User: A lysine on a helix of the saposin B-type domain of mouse Proactivator polypeptide-like 1 meets both chains of my antibody Fv. How does the interface form around it?

Target: EGAVCHDCVQLISLLQDALESNLTLAEVTVQNQCQSMGPGLAALCENYIHRQFVPAKQTLQGLPPQEVCRKGGFCERES

Starting Fv: VH: QVQLVQSGAEVKKPGASVKVSCKAFGYTFTNYLIHWVRQAPGQGLEWVGWIMPLNGNTNYAQKFQGRVTMTRDTSISTAYMELSRLRSDDTAVYYCARMPFLLFYFDIWGQGTMVTVSS VL: DIQMTQSPSSVSASVGDRVTIACRASESIGKILNWYQQRPGKAPQLLIYAASNLQSGVPSRFSGSGSGTDFTLTINSLQPEDFATYYCQQDFGESYTFGGGTKLEIK

This is the structural model for those sequences.
């Protein structure tokens, strides 16, 4: 459970909220969220999210944020 | 051009260890997970585990827990898989594969590394 | 671990045929399932993600469907280059398990 894990969970929750509300990334201020993270995750967030958000819709709608972040390597596996 | 290039074939005796490398080209290495998948001759695909290069976090299939170690060197964009206490049924082609965060599929695969374990 | 069962294990077909390959998960995985093609001596390549979405560059004769536990890959109008082994893969759980594969042989 580190700061990176928490930042990832918040990001994924924001993306899922945007999908459920039919809002754009700009409307939910994803860029501001990305910039508030640690440098490694911030760069991934800013670069990756713009290109991958639309293709990821079905995957994001199928998993809880903690699970997404665990599969992404940002959160530790639960025993 | 995006690609993963693996180290060459290995021949090992039972009880030894093997370390396979997987070098990434053409993309930001720390933005994608690296998975390892093996395939015994004439058999199907078997997932071994993953590493997240950004932080070094790993997850191993239960079958390999205690025998596999995955590491990386971000300065040379290279991931490694080491399998210890080798036995003949570890003979397989070992692939590395890249997984985009959020999409959870393996979009780029290395060419494979044949590891042969024989007495 | 979530087990993936593929059927048939092999199939022979002619150019122009329609081929359907089945994959069953041991528990519901929603639509979180991928299909890969592996030609002899080559690494696998992604065909379909999230059950039904074609990867860029994949011919439209390939299609996927299914949800929950039962999934299918369909190849319409089989071509000679489709000779390969096909694997389904779940990415829902903590493990990334594959089906046993289906070898497609062209007559």
């Amino acid at each position: 459970e580190g700061a990176v894990c928490h930042d990832c969970v918040q990001l994924i929750s924001l993306l899922q909220d945007a999908l459920e509300s039919n809002l754009t990334l700009a409307e939910v201020t994803v860029q501001n969220q990305c910039q508030s993270m640690g440098p490694g995750l911030a760069a991934l967030c800013e670069n990756y999210i713009h290109r991958q958000f639309v293709p990821a819709k079905q995957t994001l709608q199928g998993l809880p944020p903690q699970e997404v972040c665990r599969k992404g390597g940002f959160c530790e596996r639960e025993s | 051009q995006v690609q993963l290039v693996q180290s060459g074939a290995e021949v090992k005796k039972p009880g030894a260890s093997v370390k396979v490398s997987c070098k990434a080209f053409g993309y930001t290495f720390t933005n994608y997970l690296i998975h390892w998948v093996r395939q015994a001759p004439g058999q199907g695909l078997e997932w071994v585990g993953w590493i997240m290069p950004l932080n070094g976090n790993t997850n191993y299939a239960q079958k390999f827990q205690g025998r596999v170690t995955m590491t990386r060197d971000t300065s040379i964009s290279t991931a490694y898989m080491e399998l210890s206490r080798l036995r003949s049924d570890d003979t397989a082609v070992y692939y590395c594969a890249r997984m985009p965060f959020l999409l959870f599929y393996f979009d780029i695969w290395g060419q494979g590394t044949m590891v042969t374990v024989s007495s | 671990d979530i087990q993936m069962t593929q059927s048939p294990s092999s199939v022979s077909a002619s150019v122009g045929d329609r081929v359907t390959i089945a994959c069953r998960a041991s528990e519901s995985i929603g639509k979180i399932l991928n299909w890969y093609q592996q030609r002899p001596g080559k690494a696998p390549q992604l065909l379909i993600y999230a059950a039904s979405n074609l990867q860029s560059g994949v011919p439209s004769r390939f299609s996927g469907s299914g949800s929950g536990t039962d999934f299918t890959l369909t190849i319409n109008s089989l071509q000679p280059e489709d000779f390969a082994t096909y694997y389904c893969q779940q990415d829902f759980g903590e493990s990334y398990t594959f089906g046993g594969g289906t070898k497609l042989e062209i007559k």

Model: Every structure and binding outcome here comes from computation, not experiment. Numbering is sequential along each chain, and binder residues are marked heavy or light.

That lysine, target K71, hydrogen-bonds to light Y96 and the backbone of CDR-L3. Heavy F101 nestles among target C8, I12, Y48, V68 and F74, while CDR-H2 covers target G73 and F74.

User: Suppose the first trial adds heavy N57L, heavy F101R and light Y96W. Which way would binding move?

Model: Probably nowhere; the prediction is flat. Heavy R101 trades most of the ring's hydrophobic contacts for hydrogen bonds to the backbone of target G72 and G73, while the other replacements exchange hydrogen bonds for packing. The pose shifts and heavy L102 reaches target I12 and L44, which may compensate.

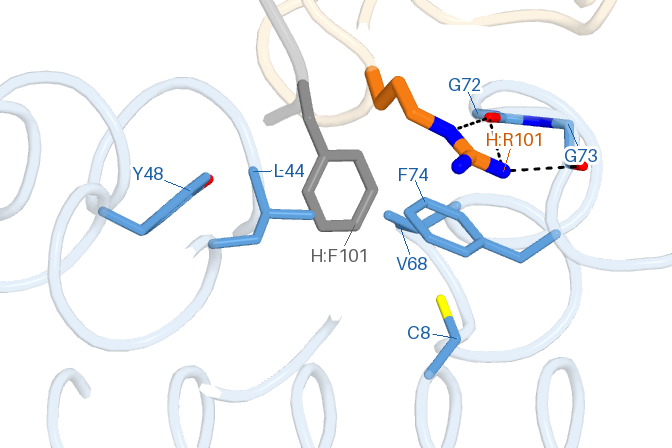
Heavy F101R near target Y48, G72 and F74, with the old side chain gray, the new one orange and target residues blue. In every panel, a dashed line is a polar contact in that particular model; the discussion ignores those that don't recur across predictions.

User: Does the start bind better or worse with heavy W50D and F104Q?

Model: Neither, by prediction, so the start stays. Heavy D50 leaves target G73 for a salt bridge with R77. Heavy Q104 loses target L63 and V68 but hydrogen-bonds to K71. Polar gains seem to offset lost packing.

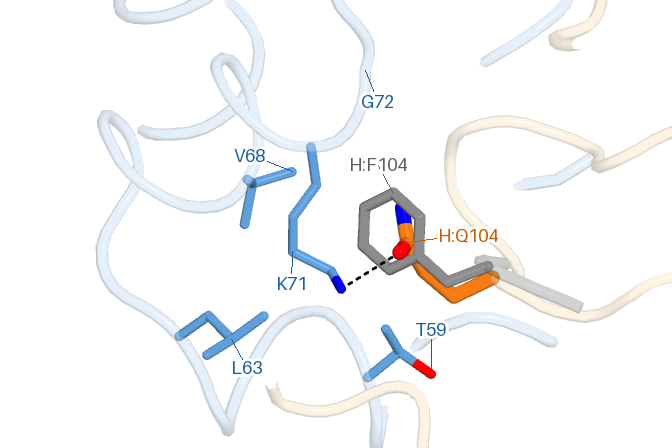
Heavy F104Q beside target T59, L63, V68 and K71.

User: Estimate whether heavy M52Q with N55I improves, impairs or maintains binding.

Model: It improves predicted binding, and both carry forward. Heavy Q52 still lies against target G73 and F74, and its amide adds a hydrogen bond to the G72 backbone. Heavy I55 swaps a bond to target G73 for hydrophobic contact with F74. Either could be responsible.

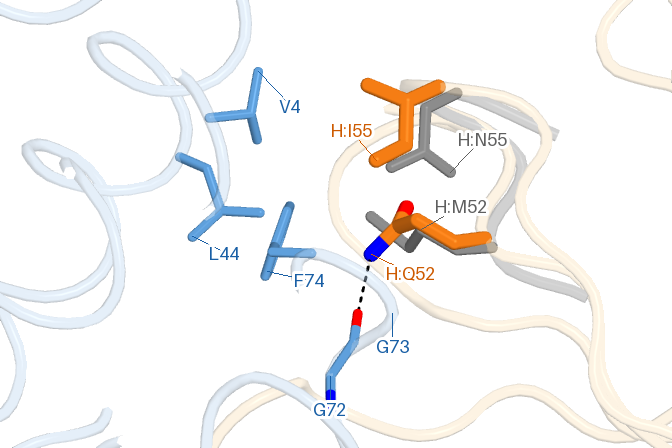
Heavy M52Q and N55I beside target G72, G73 and F74.

User: Do heavy L102I, light D91S and light F92Y tend to improve or spoil binding?

Model: They improve it in the model and join the best design so far. Heavy I102 keeps target Y48 and A56 and adds Q52 and L60, so its shape may suit this helical surface. Both light replacements retain their old contacts, though the trial cannot apportion credit.

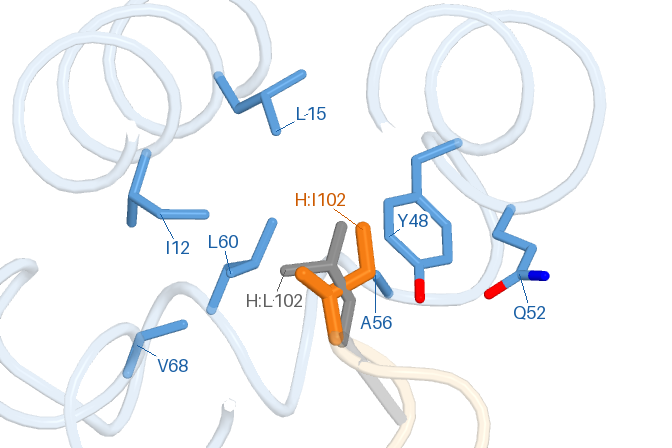
Heavy L102I among target Y48, Q52, A56 and L60.

User: If that design acquires heavy T30M and N57M plus light E94Y and Y96E, where does binding go?

Model: It is predicted to stay level. Light Y94 gives up salt bridges to target R70 and R77 while still touching both, and light E96 gains one with target K71, perhaps an even exchange. Heavy M57 replaces a hydrogen bond with packing, and heavy M30 remains peripheral.

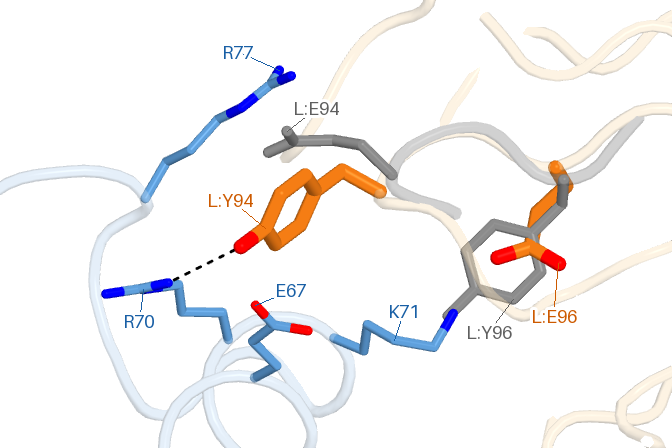
Light E94Y and Y96E near target R70, K71 and R77.

User: I'm considering ordering heavy I55L and N57R with light I32L. Better or worse?

Model: About the same, as modelled. Heavy R57 adds salt bridges to target E1 and E76 and a bond to the F74 backbone, while both leucines keep their predecessors' partners. The contacts don't explain why the charge pairing brings no gain.

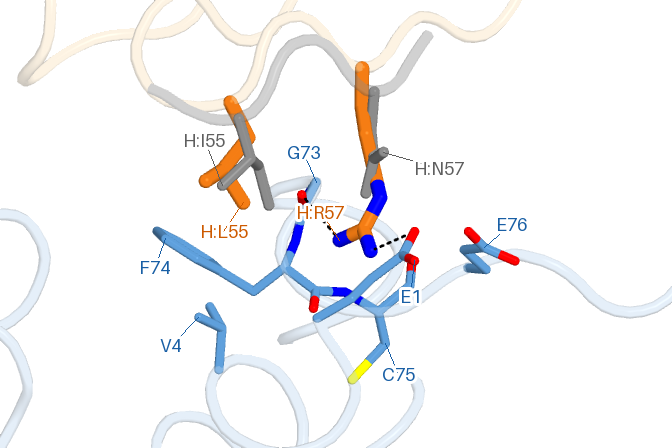
Heavy N57R and I55L near target E1, F74 and E76.

User: What is your estimate for heavy I55L, N57R and P100E?

Model: They maintain computed binding, so none is kept. Where proline only grazes the target, heavy E100 hydrogen-bonds to target Y48 and pairs with R51. Heavy R57 pairs with target E76, and heavy L55 reaches target V4. Losses elsewhere, including the bond from heavy Q52 to target G72, may cancel this.

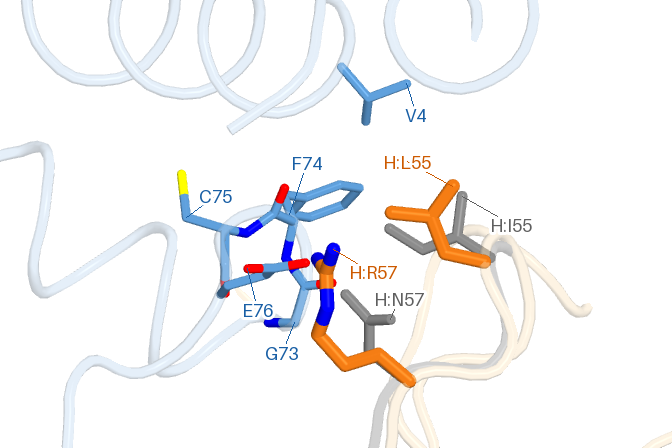
Heavy N57R and I55L beside target V4, F74 and E76.

User: Would heavy N31E, Q52Y and I102M with light E94L help or spoil binding?

Model: They are predicted to spoil it badly. The original residues touch target L44, the G73 loop, the Y48 helix and arginines R70 and R77. The variant has no reliable pose, so its contacts cannot reveal the cause.

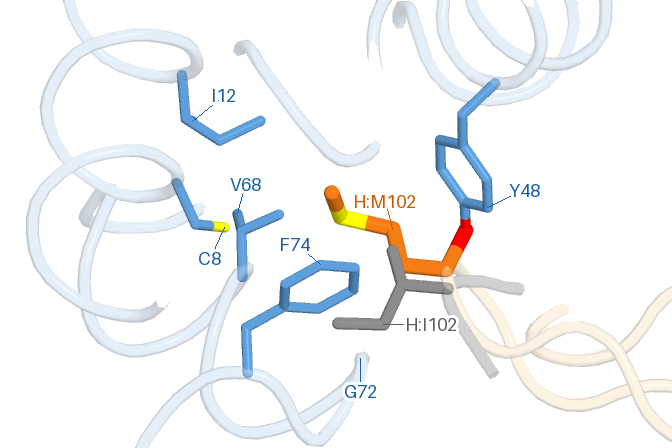
Heavy I102M near target I12, Y48 and V68, with the old binder overlaid on the new pose.

User: Which way would heavy I55L and light E94S move it?

Model: The expected binding stays flat. Heavy L55 still touches target F74. Light S94 replaces salt bridges to target R70 and R77 with a hydrogen bond to R77, suggesting the negative charge is dispensable.

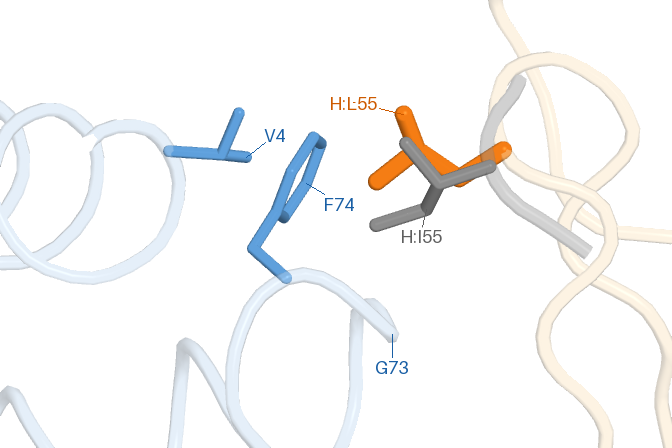
Heavy I55L beside target V4, G73 and F74.

User: Is heavy I55F with light I32N better or worse than the best design so far?

Model: Neither, in the prediction. The larger heavy F55 reaches target V4 as well as F74, while light N32 largely withdraws from target T59 and L63. The effects may be small or may cancel.

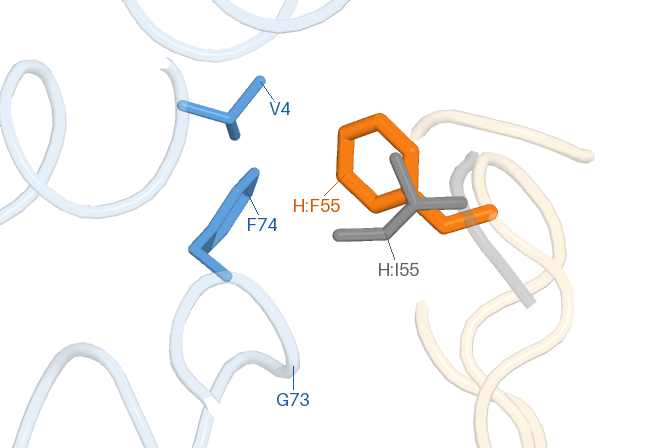
Heavy I55F beside target V4 and F74.

User: Estimate the effect of heavy L54F and I102G with light S52D.

Model: They impair predicted binding. Heavy G102 keeps the backbone bond to target T59 but has no side chain to cover Y48, Q52, A56 and L60, a plausible cause. Heavy F54 also loses target L41, while light D52 stays at the margin.

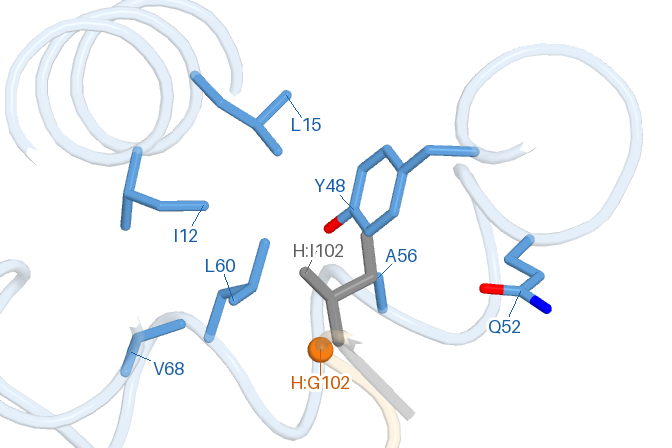
Heavy I102G among target Y48, A56 and L60.

User: Do heavy Q52T, I55F and L103V with light G93E tend to help or hurt?

Model: They hurt greatly in the model. The shorter heavy T52 scarcely reaches target G72 and G73, and heavy V103 loses target Q52. Light E93 keeps its backbone bond to target K71. Heavy F55 touches target V4 and F74 as in its earlier, neutral trial, so the other replacements are likelier culprits.

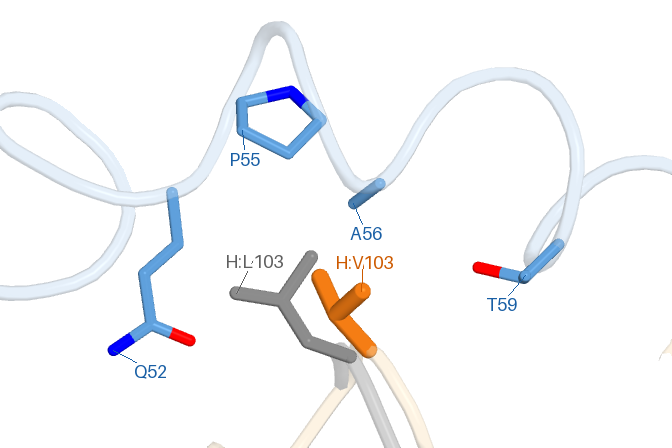
Heavy L103V beside target Q52, P55 and A56.

User: Suppose the design acquires heavy I55L, N57R and P100E plus light G30R. Which direction?

Model: Upward, by prediction, and all four carry forward. Where glycine has no lasting contact, light R30 hydrogen-bonds to the backbone of target Q61 and rests on G62. Heavy L55 reaches target V4, and heavy R57 and E100 pair with target E1 and R51 respectively. The heavy trio alone is neutral, so light G30R appears to tip the balance in this combination.

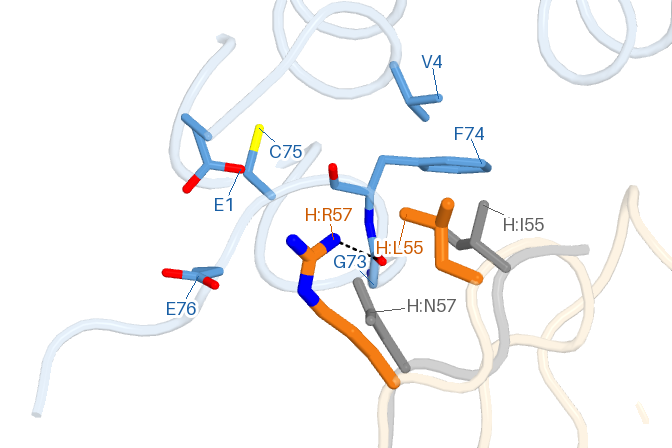
Heavy N57R and I55L near target E1, V4, G73 and F74.

User: Would heavy M99E with I102L bind better or worse than that?

Model: Worse; modelled binding drops. Heavy L102 loses target F53 and A56, and heavy E99 brings a charge with no steady partner where methionine brushes target K71. Neighbouring heavy E100 also lets go of target Y48. Either replacement could contribute.

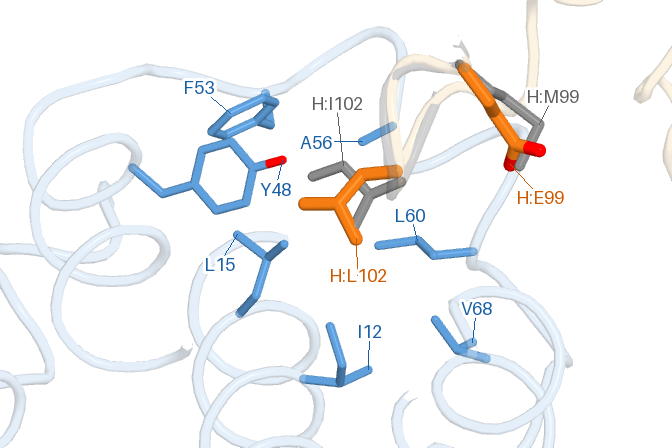
Heavy I102L and M99E with target L15, Y48, F53 and A56.

User: How do you rate heavy L54F, R57N and I102L with light R30G?

Model: They are expected to impair binding. Removing the arginines costs the salt bridge to target E1 and the bond to Q61. Heavy L102 leaves target L15, F53, A56 and L60, and heavy F54 loses target F74. These losses may add up.

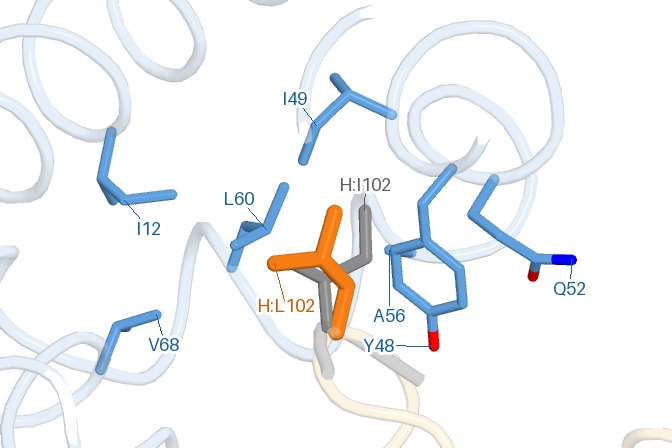
Heavy I102L near target Y48, I49, A56 and L60.

User: Do heavy Q52N and E100V improve or spoil it?

Model: They spoil predicted binding. Heavy N52 bonds to the backbone of target G72 and G73 but gives up glutamine's packing on G73 and F74. Heavy V100 still touches target Y48, yet its nonpolar side chain cannot hydrogen-bond there or pair with R51. Both changes may matter.

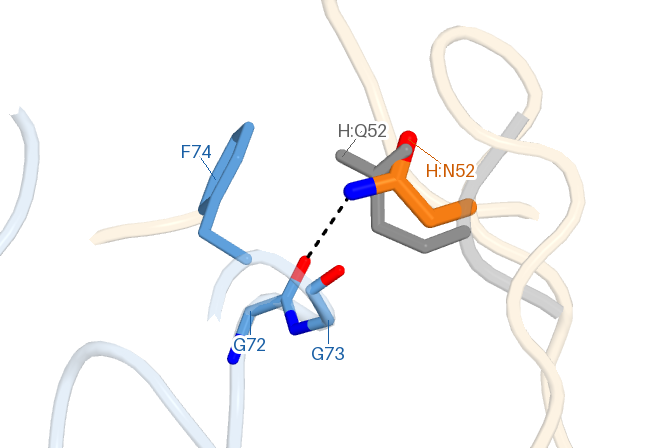
Heavy Q52N beside target G72, G73 and F74.

User: Where would heavy I102L and L103Q plus light N53M and E94Y take binding?

Model: Downward, as computed. Heavy L102 loses target L60 and the T59 bond, and light M53 loses target P55 and Q58. Heavy Q103 keeps its neighbours. Light Y94 trades a salt bridge for broader contact around target R70, apparently without making up the difference.

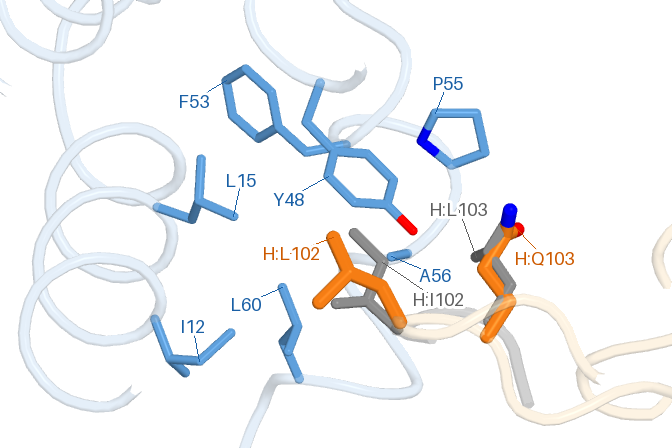
Heavy I102L and L103Q near target Y48, P55, A56 and L60.

User: If I order heavy L55F with I102V, is it better or worse?

Model: Predicted binding is about the same, so neither is adopted. Heavy F55 keeps target V4 and F74. Heavy V102 holds target L15, Y48 and F53 but loses A56, L60 and the T59 bond. Valine branches like isoleucine, which may preserve enough of the fit.

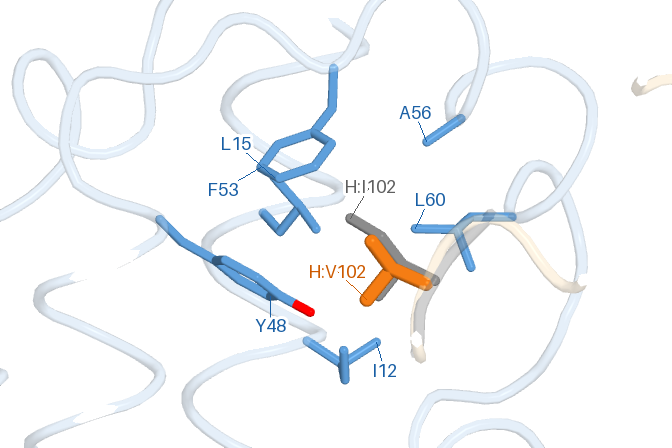
Heavy I102V among target L15, Y48 and F53.

User: Estimate the effect of heavy Q52N, L55F and E100V with light I32N.

Model: They sharply impair modelled binding. Heavy N52, L54 and F55 all lose target F74, and heavy V100 loses the salt bridge to target R51, although light N32 gains a bond to target T59. The drop exceeds that of heavy Q52N and E100V alone, suggesting that replacements tolerated elsewhere can cost more in a weakened interface.

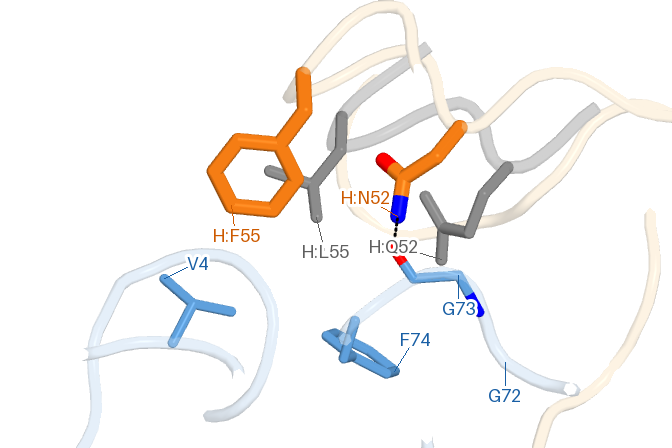
Heavy Q52N and L55F near target V4, G73 and F74.

User: Which design is best overall, and what does this target want?

Model: The best carries heavy M52Q, N55L, N57R, P100E and L102I with light G30R, D91S and F92Y. Its predicted binding is far better than the start's, with a confidently modelled interface.

Its sequence: VH: QVQLVQSGAEVKKPGASVKVSCKAFGYTFTNYLIHWVRQAPGQGLEWVGWIQPLLGRTNYAQKFQGRVTMTRDTSISTAYMELSRLRSDDTAVYYCARMEFILFYFDIWGQGTMVTVSS VL: DIQMTQSPSSVSASVGDRVTIACRASESIRKILNWYQQRPGKAPQLLIYAASNLQSGVPSRFSGSGSGTDFTLTINSLQPEDFATYYCQQSYGESYTFGGGTKLEIK

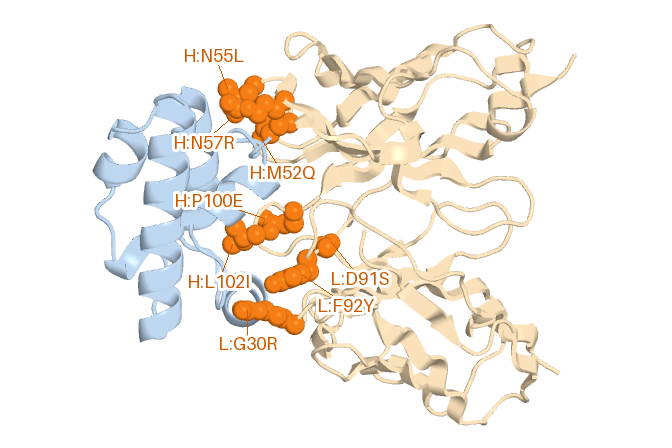
The whole complex, with the target pale blue, the binder pale orange and side chains that differ from the start as orange spheres.

The predictions favor a hydrophobic CDR-H3 against the target's helices: heavy F101 near target I12 and V68, and a beta-branched residue at heavy 102, isoleucine or perhaps valine, by target L15, Y48 and F53. Over target G73 and F74, they favor glutamine at heavy 52 and a hydrophobic side chain at heavy 55.

Around that core, they favor light R30 reaching the target backbone, in company with heavy R57 and E100 facing opposite charges, while CDR-L3 hydrogen-bonds to target K71. Light 94 is more forgiving, and extra salt bridges alone promise no gain.

They disfavor combinations that shorten heavy Q52, exchange heavy I102 for glycine or leucine, or put valine at heavy 100, though each of these appears only alongside other replacements.